Substitutions in a nanobody against ribosomal protein uL29

The target is the archaeal large ribosomal subunit protein uL29.

Target sequence: MKRLELRAKQIRQMSKEERQETLKNLKESLLHERALISMGGSSPSPGKVRGIRRQIARLLTVEREEKR

Starting nanobody, numbered sequentially along the chain: EVQLVESGGGLVQPGGSLRLSCAASGFTSRRLTMGWFRQAPGQEREFVALILMFASVTDYEDSAKGRFTISRDNAKNTVYLQMNSLKPEDTGVYFCAAVRDVYVDDSDFAYWGQGTQVTVSS

All structures and outcomes here are computed predictions, and none has been checked by experiment.

1. The first candidate changes binder Asp101 to His in CDR3. The aspartate forms a salt bridge with target Lys48 but also lies near target Glu33. All told, predicted binding is about the same, and the starting design remains the current lead. The histidine only grazes target Ser29 and His32, while binder Ala55 and Arg72 gain contacts with target Met14 and Glu18. These gains and the relieved repulsion may offset the lost bridge.

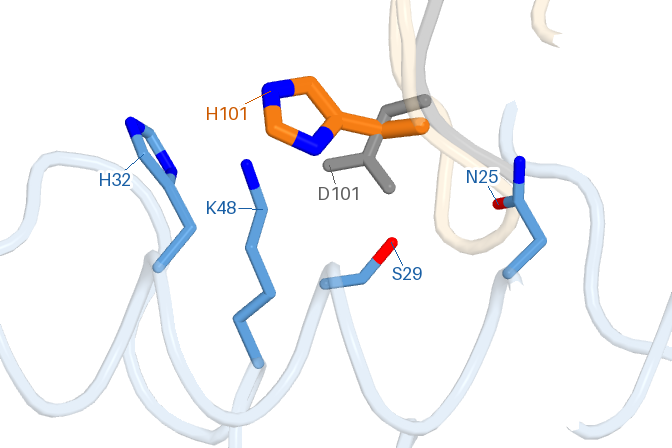
Asp101 to His, with the old side chain gray, the new one orange, and target Asn25, Ser29, His32 and Lys48 blue. In every panel, a dashed line is a polar contact in that particular model; only those that persist from model to model count as bonds in the text.

2. Binder Val104 to Asp replaces a residue that pairs its backbone with target Leu4 and rests against target Lys48. With this substitution, the current lead is expected to remain the better binder. The candidate cannot be placed reliably, perhaps because a carboxylate is costly to bury here.

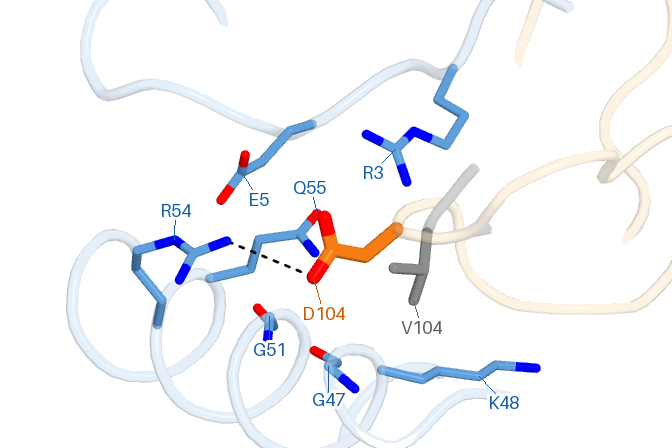
Val104 to Asp, with target residues including Arg3, Glu5 and Lys48.

3. Binder Arg30 to Asn, Asp105 to Ser and Asp106 to Arg come together. Arg30 has no consistent partner, Asp105 bridges to target Arg3, and Asp106 brushes target Leu4. Predicted affinity is greatly improved, and this becomes the current lead. Asn30 stays free and Ser105 makes only glancing contact, but binder Arg106 and Phe109 meet target Met1, Asp59 meets target Leu4, and Arg72 bridges to target Glu18. Better packing around the target's N-terminus may help, though no single substitution can be credited.

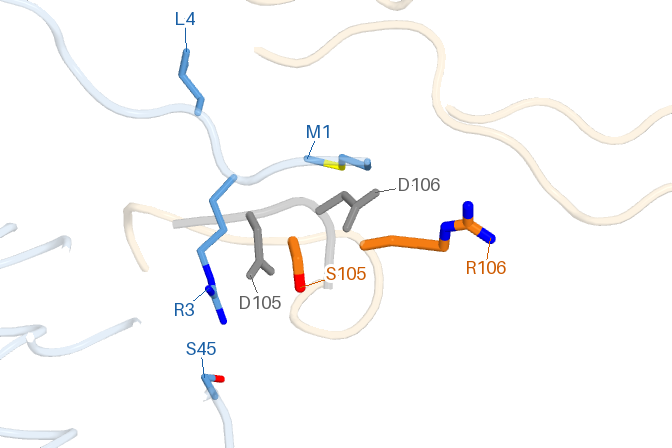
Asp105 to Ser and Asp106 to Arg, with target Met1, Arg3, Leu4 and Ser45.

4. Next are binder Arg31 to Lys, Thr58 to Phe and Phe109 to Met. Arg31 contacts target Asn25 and bridges to target Glu28, Thr58 skims target Leu4 and Gln10, and Phe109 touches target Met1. Under these substitutions, modelled affinity falls steeply. Lys31 bridges instead to target Glu21, close to the positive target Lys24, and the other two find no lasting partner. The displaced charge is one plausible cost.

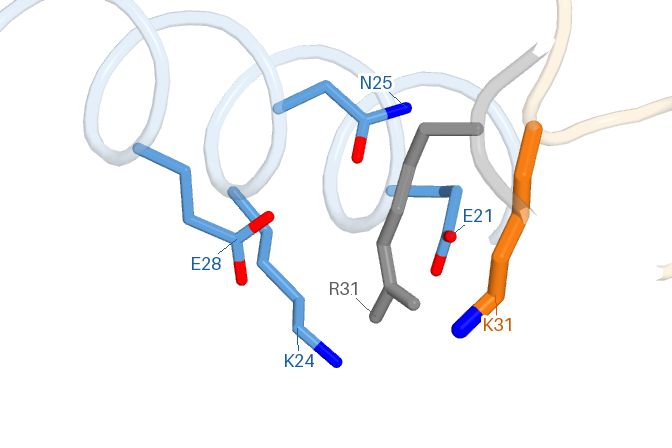
Arg31 to Lys, with target Glu21, Lys24, Asn25 and Glu28.

5. Binder Val104 to Pro alters a residue now only loosely touching the target's first four residues. The predicted interaction loses much strength against the current lead. Proline lies against target Leu4 with a backbone hydrogen bond, and binder Asn30 gains hydrogen bonds, while binder Asp59 leaves target Leu4. These contacts do not explain so large a loss.

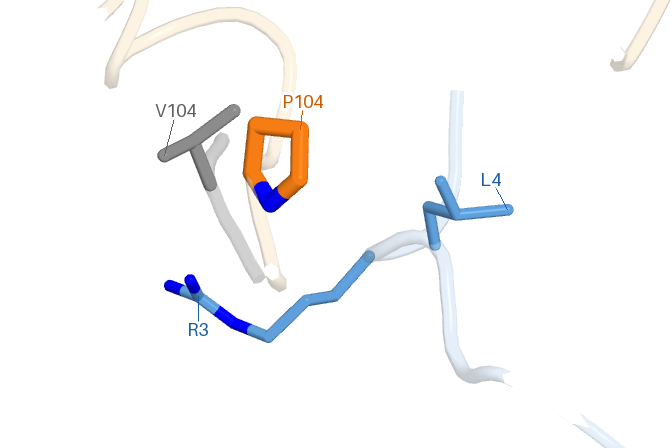
Val104 to Pro, with target Arg3 and Leu4.

6. This candidate combines binder Asp59 to Tyr, Tyr103 to Trp and Arg106 to Ile. Asp59 touches target Leu4 and Arg106 target Met1, while Tyr103 sits between the target's Arg3 to Glu5 stretch and its helical Lys48, Gly51 and Gln55. All told, it is predicted to bind far more weakly. No dependable arrangement emerges; tryptophan may be too bulky for the tyrosine's site, but its effect is not isolated.

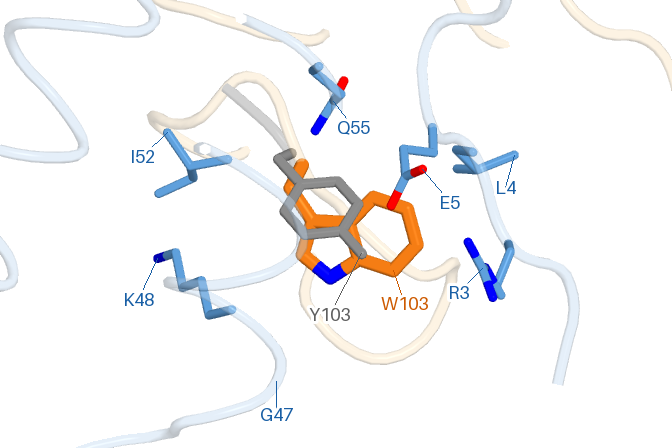
Tyr103 to Trp, with target residues including Arg3, Glu5, Lys48 and Gln55.

7. Binder Asp101 to Glu lengthens a side chain that hydrogen-bonds to target Ser29 and bridges to target Lys48. If this change is made, the current lead is computed to be much the better binder. Glutamate keeps the bridge without the hydrogen bond, and binder Arg31 and Arg106 lose packing. The extra methylene may disturb how the loop sits.

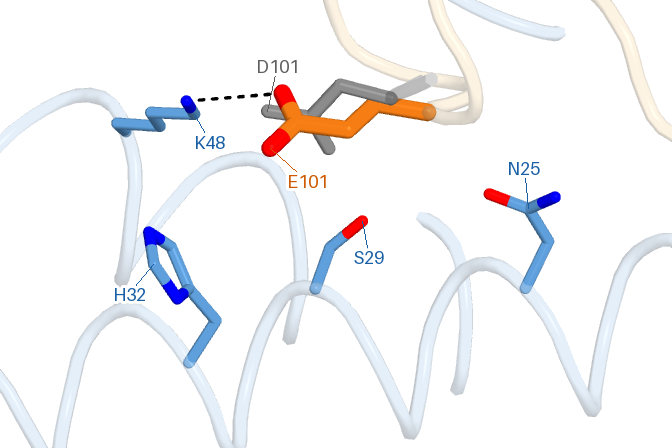
Asp101 to Glu, with target Asn25, Ser29, His32 and Lys48.

8. Binder Leu50 to Glu changes a CDR2 residue lying against target Leu4. Predicted affinity is severely compromised. Glutamate still reaches that leucine, but binder Phe47 and Asp59 lose their contacts with the target's N-terminus. A charge against a hydrophobic side chain probably sheds water without compensation.

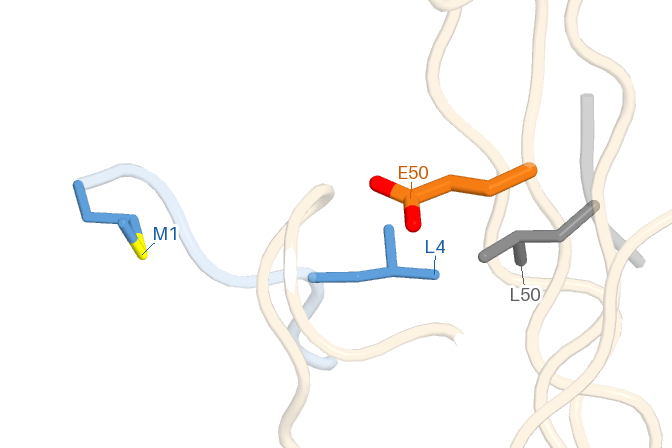
Leu50 to Glu, with target Met1 and Leu4.

9. Binder Phe54 to Ser, Val104 to Pro and Ala110 to Asp are combined. Phe54 covers target Glu21, Thr22 and Asn25, Val104 grazes the target's N-terminus, and Ala110 has no regular partner. Under these substitutions, predicted affinity rises, and all three enter the current lead. Ser54 hydrogen-bonds to target Thr22, Pro104 pairs with the target Leu4 backbone, and Asp110 stays free. Binder Asn30 engages target Glu21 and Asn25, although Arg106 leaves target Met1. Since proline alone was harmful, Ser54, Asp110 or both presumably make the difference.

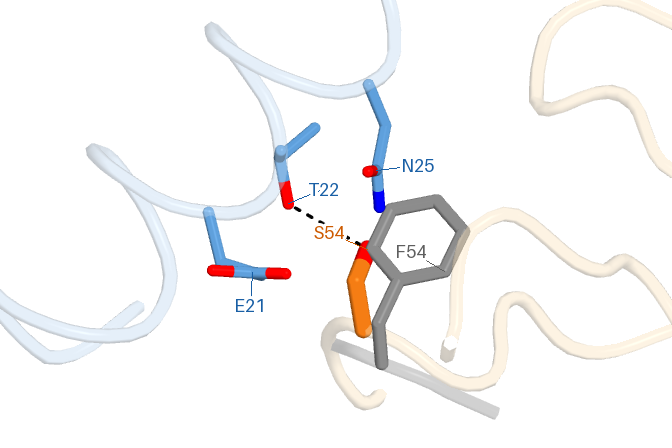
Phe54 to Ser, with target Glu21, Thr22 and Asn25.

10. Binder Tyr103 to Gly, Pro104 to Ala and Ser105 to Ile alter consecutive CDR3 residues. The well-packed tyrosine hydrogen-bonds to target Arg3, Glu5 and Arg54, proline pairs with target Leu4, and serine touches target Met1 and Arg3. The modelled interaction is far weaker than the current lead's. There is no trustworthy placement, and loss of the aromatic ring is the likeliest of the three causes.

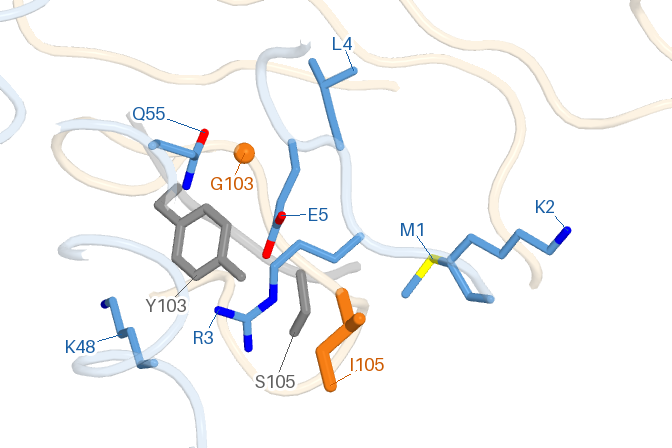
Tyr103 to Gly and Ser105 to Ile, with target Met1 through Glu5, Lys48 and Gln55.

11. Binder Ser107 to Asp changes a residue in slight contact with target Met1. All told, the candidate is predicted to bind much more weakly. Aspartate makes fuller contact with that methionine, so lost packing is no explanation. A charge beside the nonpolar side chain may be unfavorable.

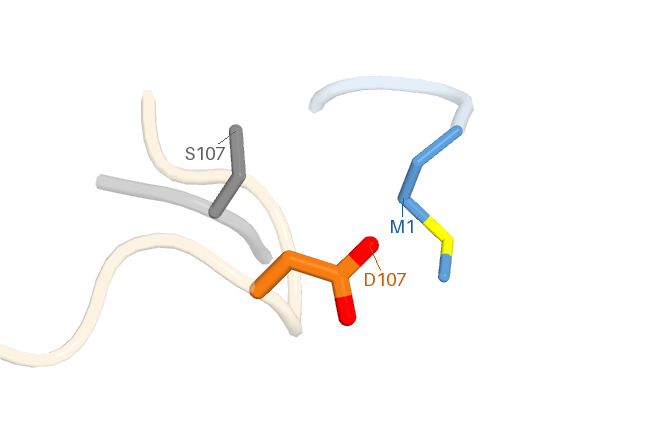
Ser107 to Asp, with target Met1.

12. Binder Pro104 to Val, Ser105 to Asp and Ser107 to Glu replace residues that contact, respectively, target Leu4, target Met1 and Arg3, and, faintly, target Met1. With these in place, the current lead is expected to bind far better than the candidate. The complex is too uncertain to read, though an acid at 107 again accompanies a loss.

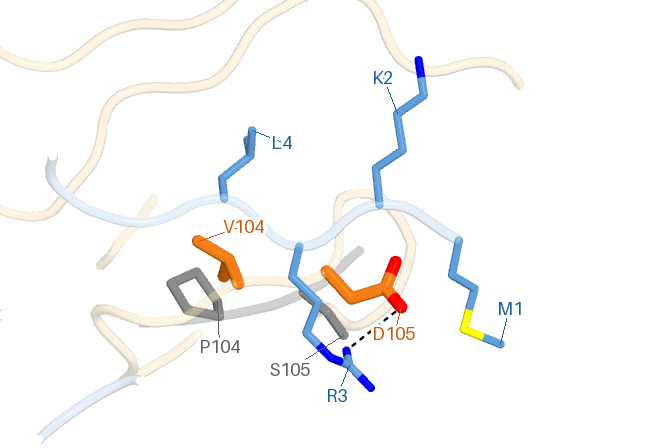
Ser105 to Asp and Pro104 to Val, with target Met1 through Leu4.

13. Binder Ser54 to Leu replaces the CDR2 residue that hydrogen-bonds to target Thr22. Predicted affinity is heavily reduced. No clear binding mode results. Losing the hydroxyl may matter, but bulk alone is a doubtful explanation, since earlier designs accommodated phenylalanine here.

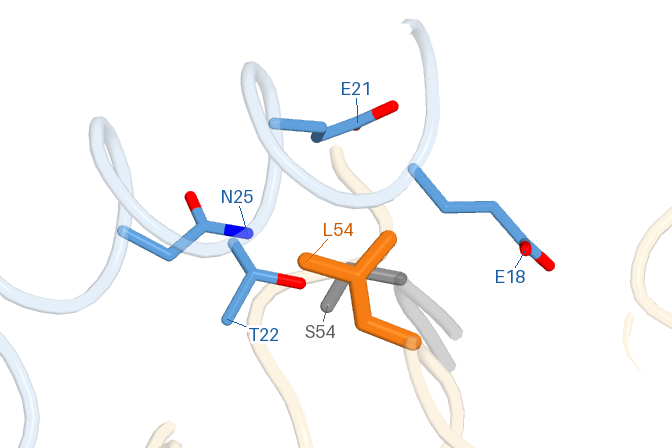
Ser54 to Leu, with target Glu18, Glu21, Thr22 and Asn25.

14. Binder Asp101 to Glu is tried on the current lead, where aspartate still engages target Ser29 and Lys48. Under this substitution, computed affinity drops sharply. Glutamate keeps both partners but approaches the negative target Glu33, and binder Tyr103 loses contact with target Lys48. The longer side chain again seems to fit poorly despite its unchanged charge.

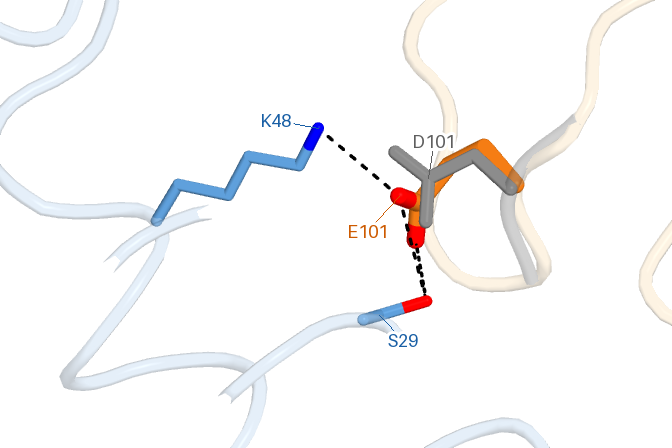
Asp101 to Glu, with target Ser29 and Lys48.

15. Binder Met34 to Ile changes a CDR1 residue with no persistent target contact. The predicted interaction gains strength, and this candidate becomes the current lead. Isoleucine does not engage the target either, so contacts cannot account for the gain. This position usually faces a nanobody's core, and it may help support the loops.

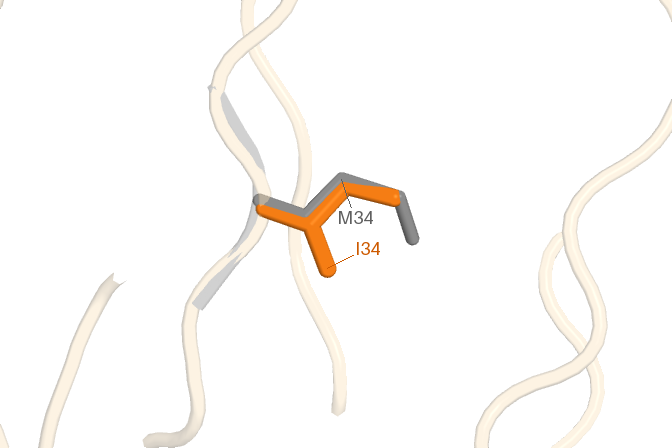
Met34 to Ile, with no target residue near enough to draw.

16. Binder Ala55 to Thr, Val57 to Thr and Asp101 to Lys come together. Ala55 rests on target Met14 and Glu18, Val57 on target Leu4, Leu6 and Gln10, and Asp101 holds target Ser29 and Lys48. All told, predicted binding is far weaker. No reliable complex is obtained. Lysine could repel target Lys48, and the threonines bring hydroxyls to a largely nonpolar patch, but the effects cannot be separated.

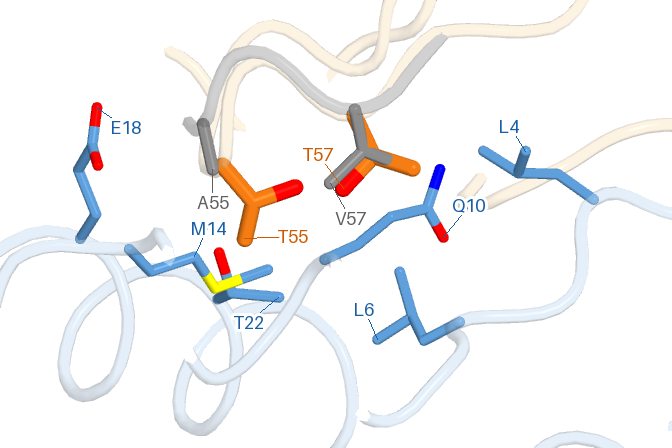
Val57 to Thr and Ala55 to Thr, laid onto the earlier design's pose, with target residues including Leu4, Leu6, Gln10, Met14 and Glu18.

17. Binder Asp101 to Ser shortens the partner of target Ser29 and Lys48. If serine goes in, the current lead is predicted to remain the better binder by far. The salt bridge disappears, serine only brushes target Ser29, and binder Asn30 and Arg31 lose hydrogen bonds. This wider loss of polar contacts may matter more than the bridge alone, which histidine gave up harmlessly in the starting design.

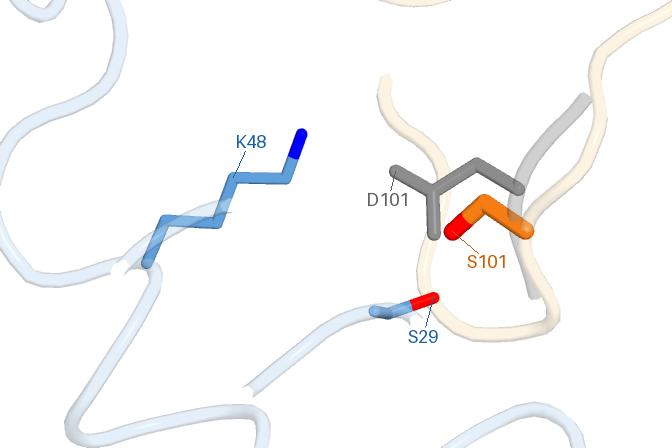
Asp101 to Ser, with target Ser29 and Lys48.

The best design is candidate 15, carrying Asn30, Ile34, Ser54, Pro104, Ser105, Arg106 and Asp110. It is predicted to bind far better than the start, with moderate confidence in the modelled interface.

Final sequence: EVQLVESGGGLVQPGGSLRLSCAASGFTSNRLTIGWFRQAPGQEREFVALILMSASVTDYEDSAKGRFTISRDNAKNTVYLQMNSLKPEDTGVYFCAAVRDVYPSRSDFDYWGQGTQVTVSS

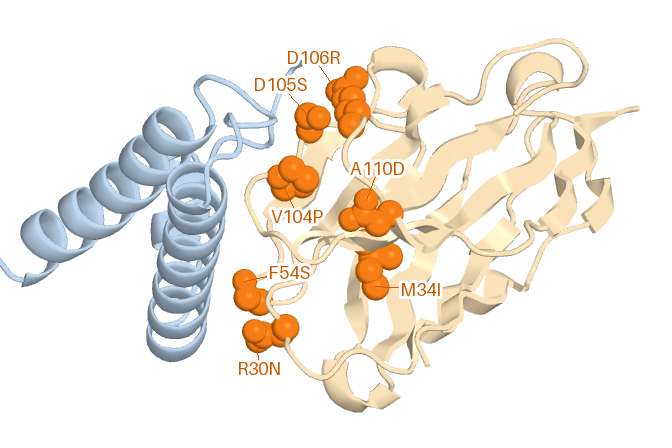
The final complex, with the target pale blue, the binder pale orange, and side chains that differ from the start as orange spheres.

The predictions favor a binder that holds the target's N-terminal segment together with the neighboring helices. In CDR3, that means tyrosine at 103 for packing and hydrogen bonds, a backbone bond from 104 to target Leu4, and aspartate at 101 for target Ser29 and Lys48. Nonpolar binder Leu50, Leu52 and Val57 surround target Leu4, and Ala55 meets target Met14. Along the target helix from Glu18 to Ser29, the favored partners are polar: binder Asn30, Arg31, Ser54 and Arg72. Away from the interface, isoleucine is preferred to methionine at 34.

The predictions disfavor acids at binder positions 50, 104 and 107, glutamate or serine at 101, and leucine at 54. Proline at 104 is favored only as part of the combination with Ser54 and Asp110.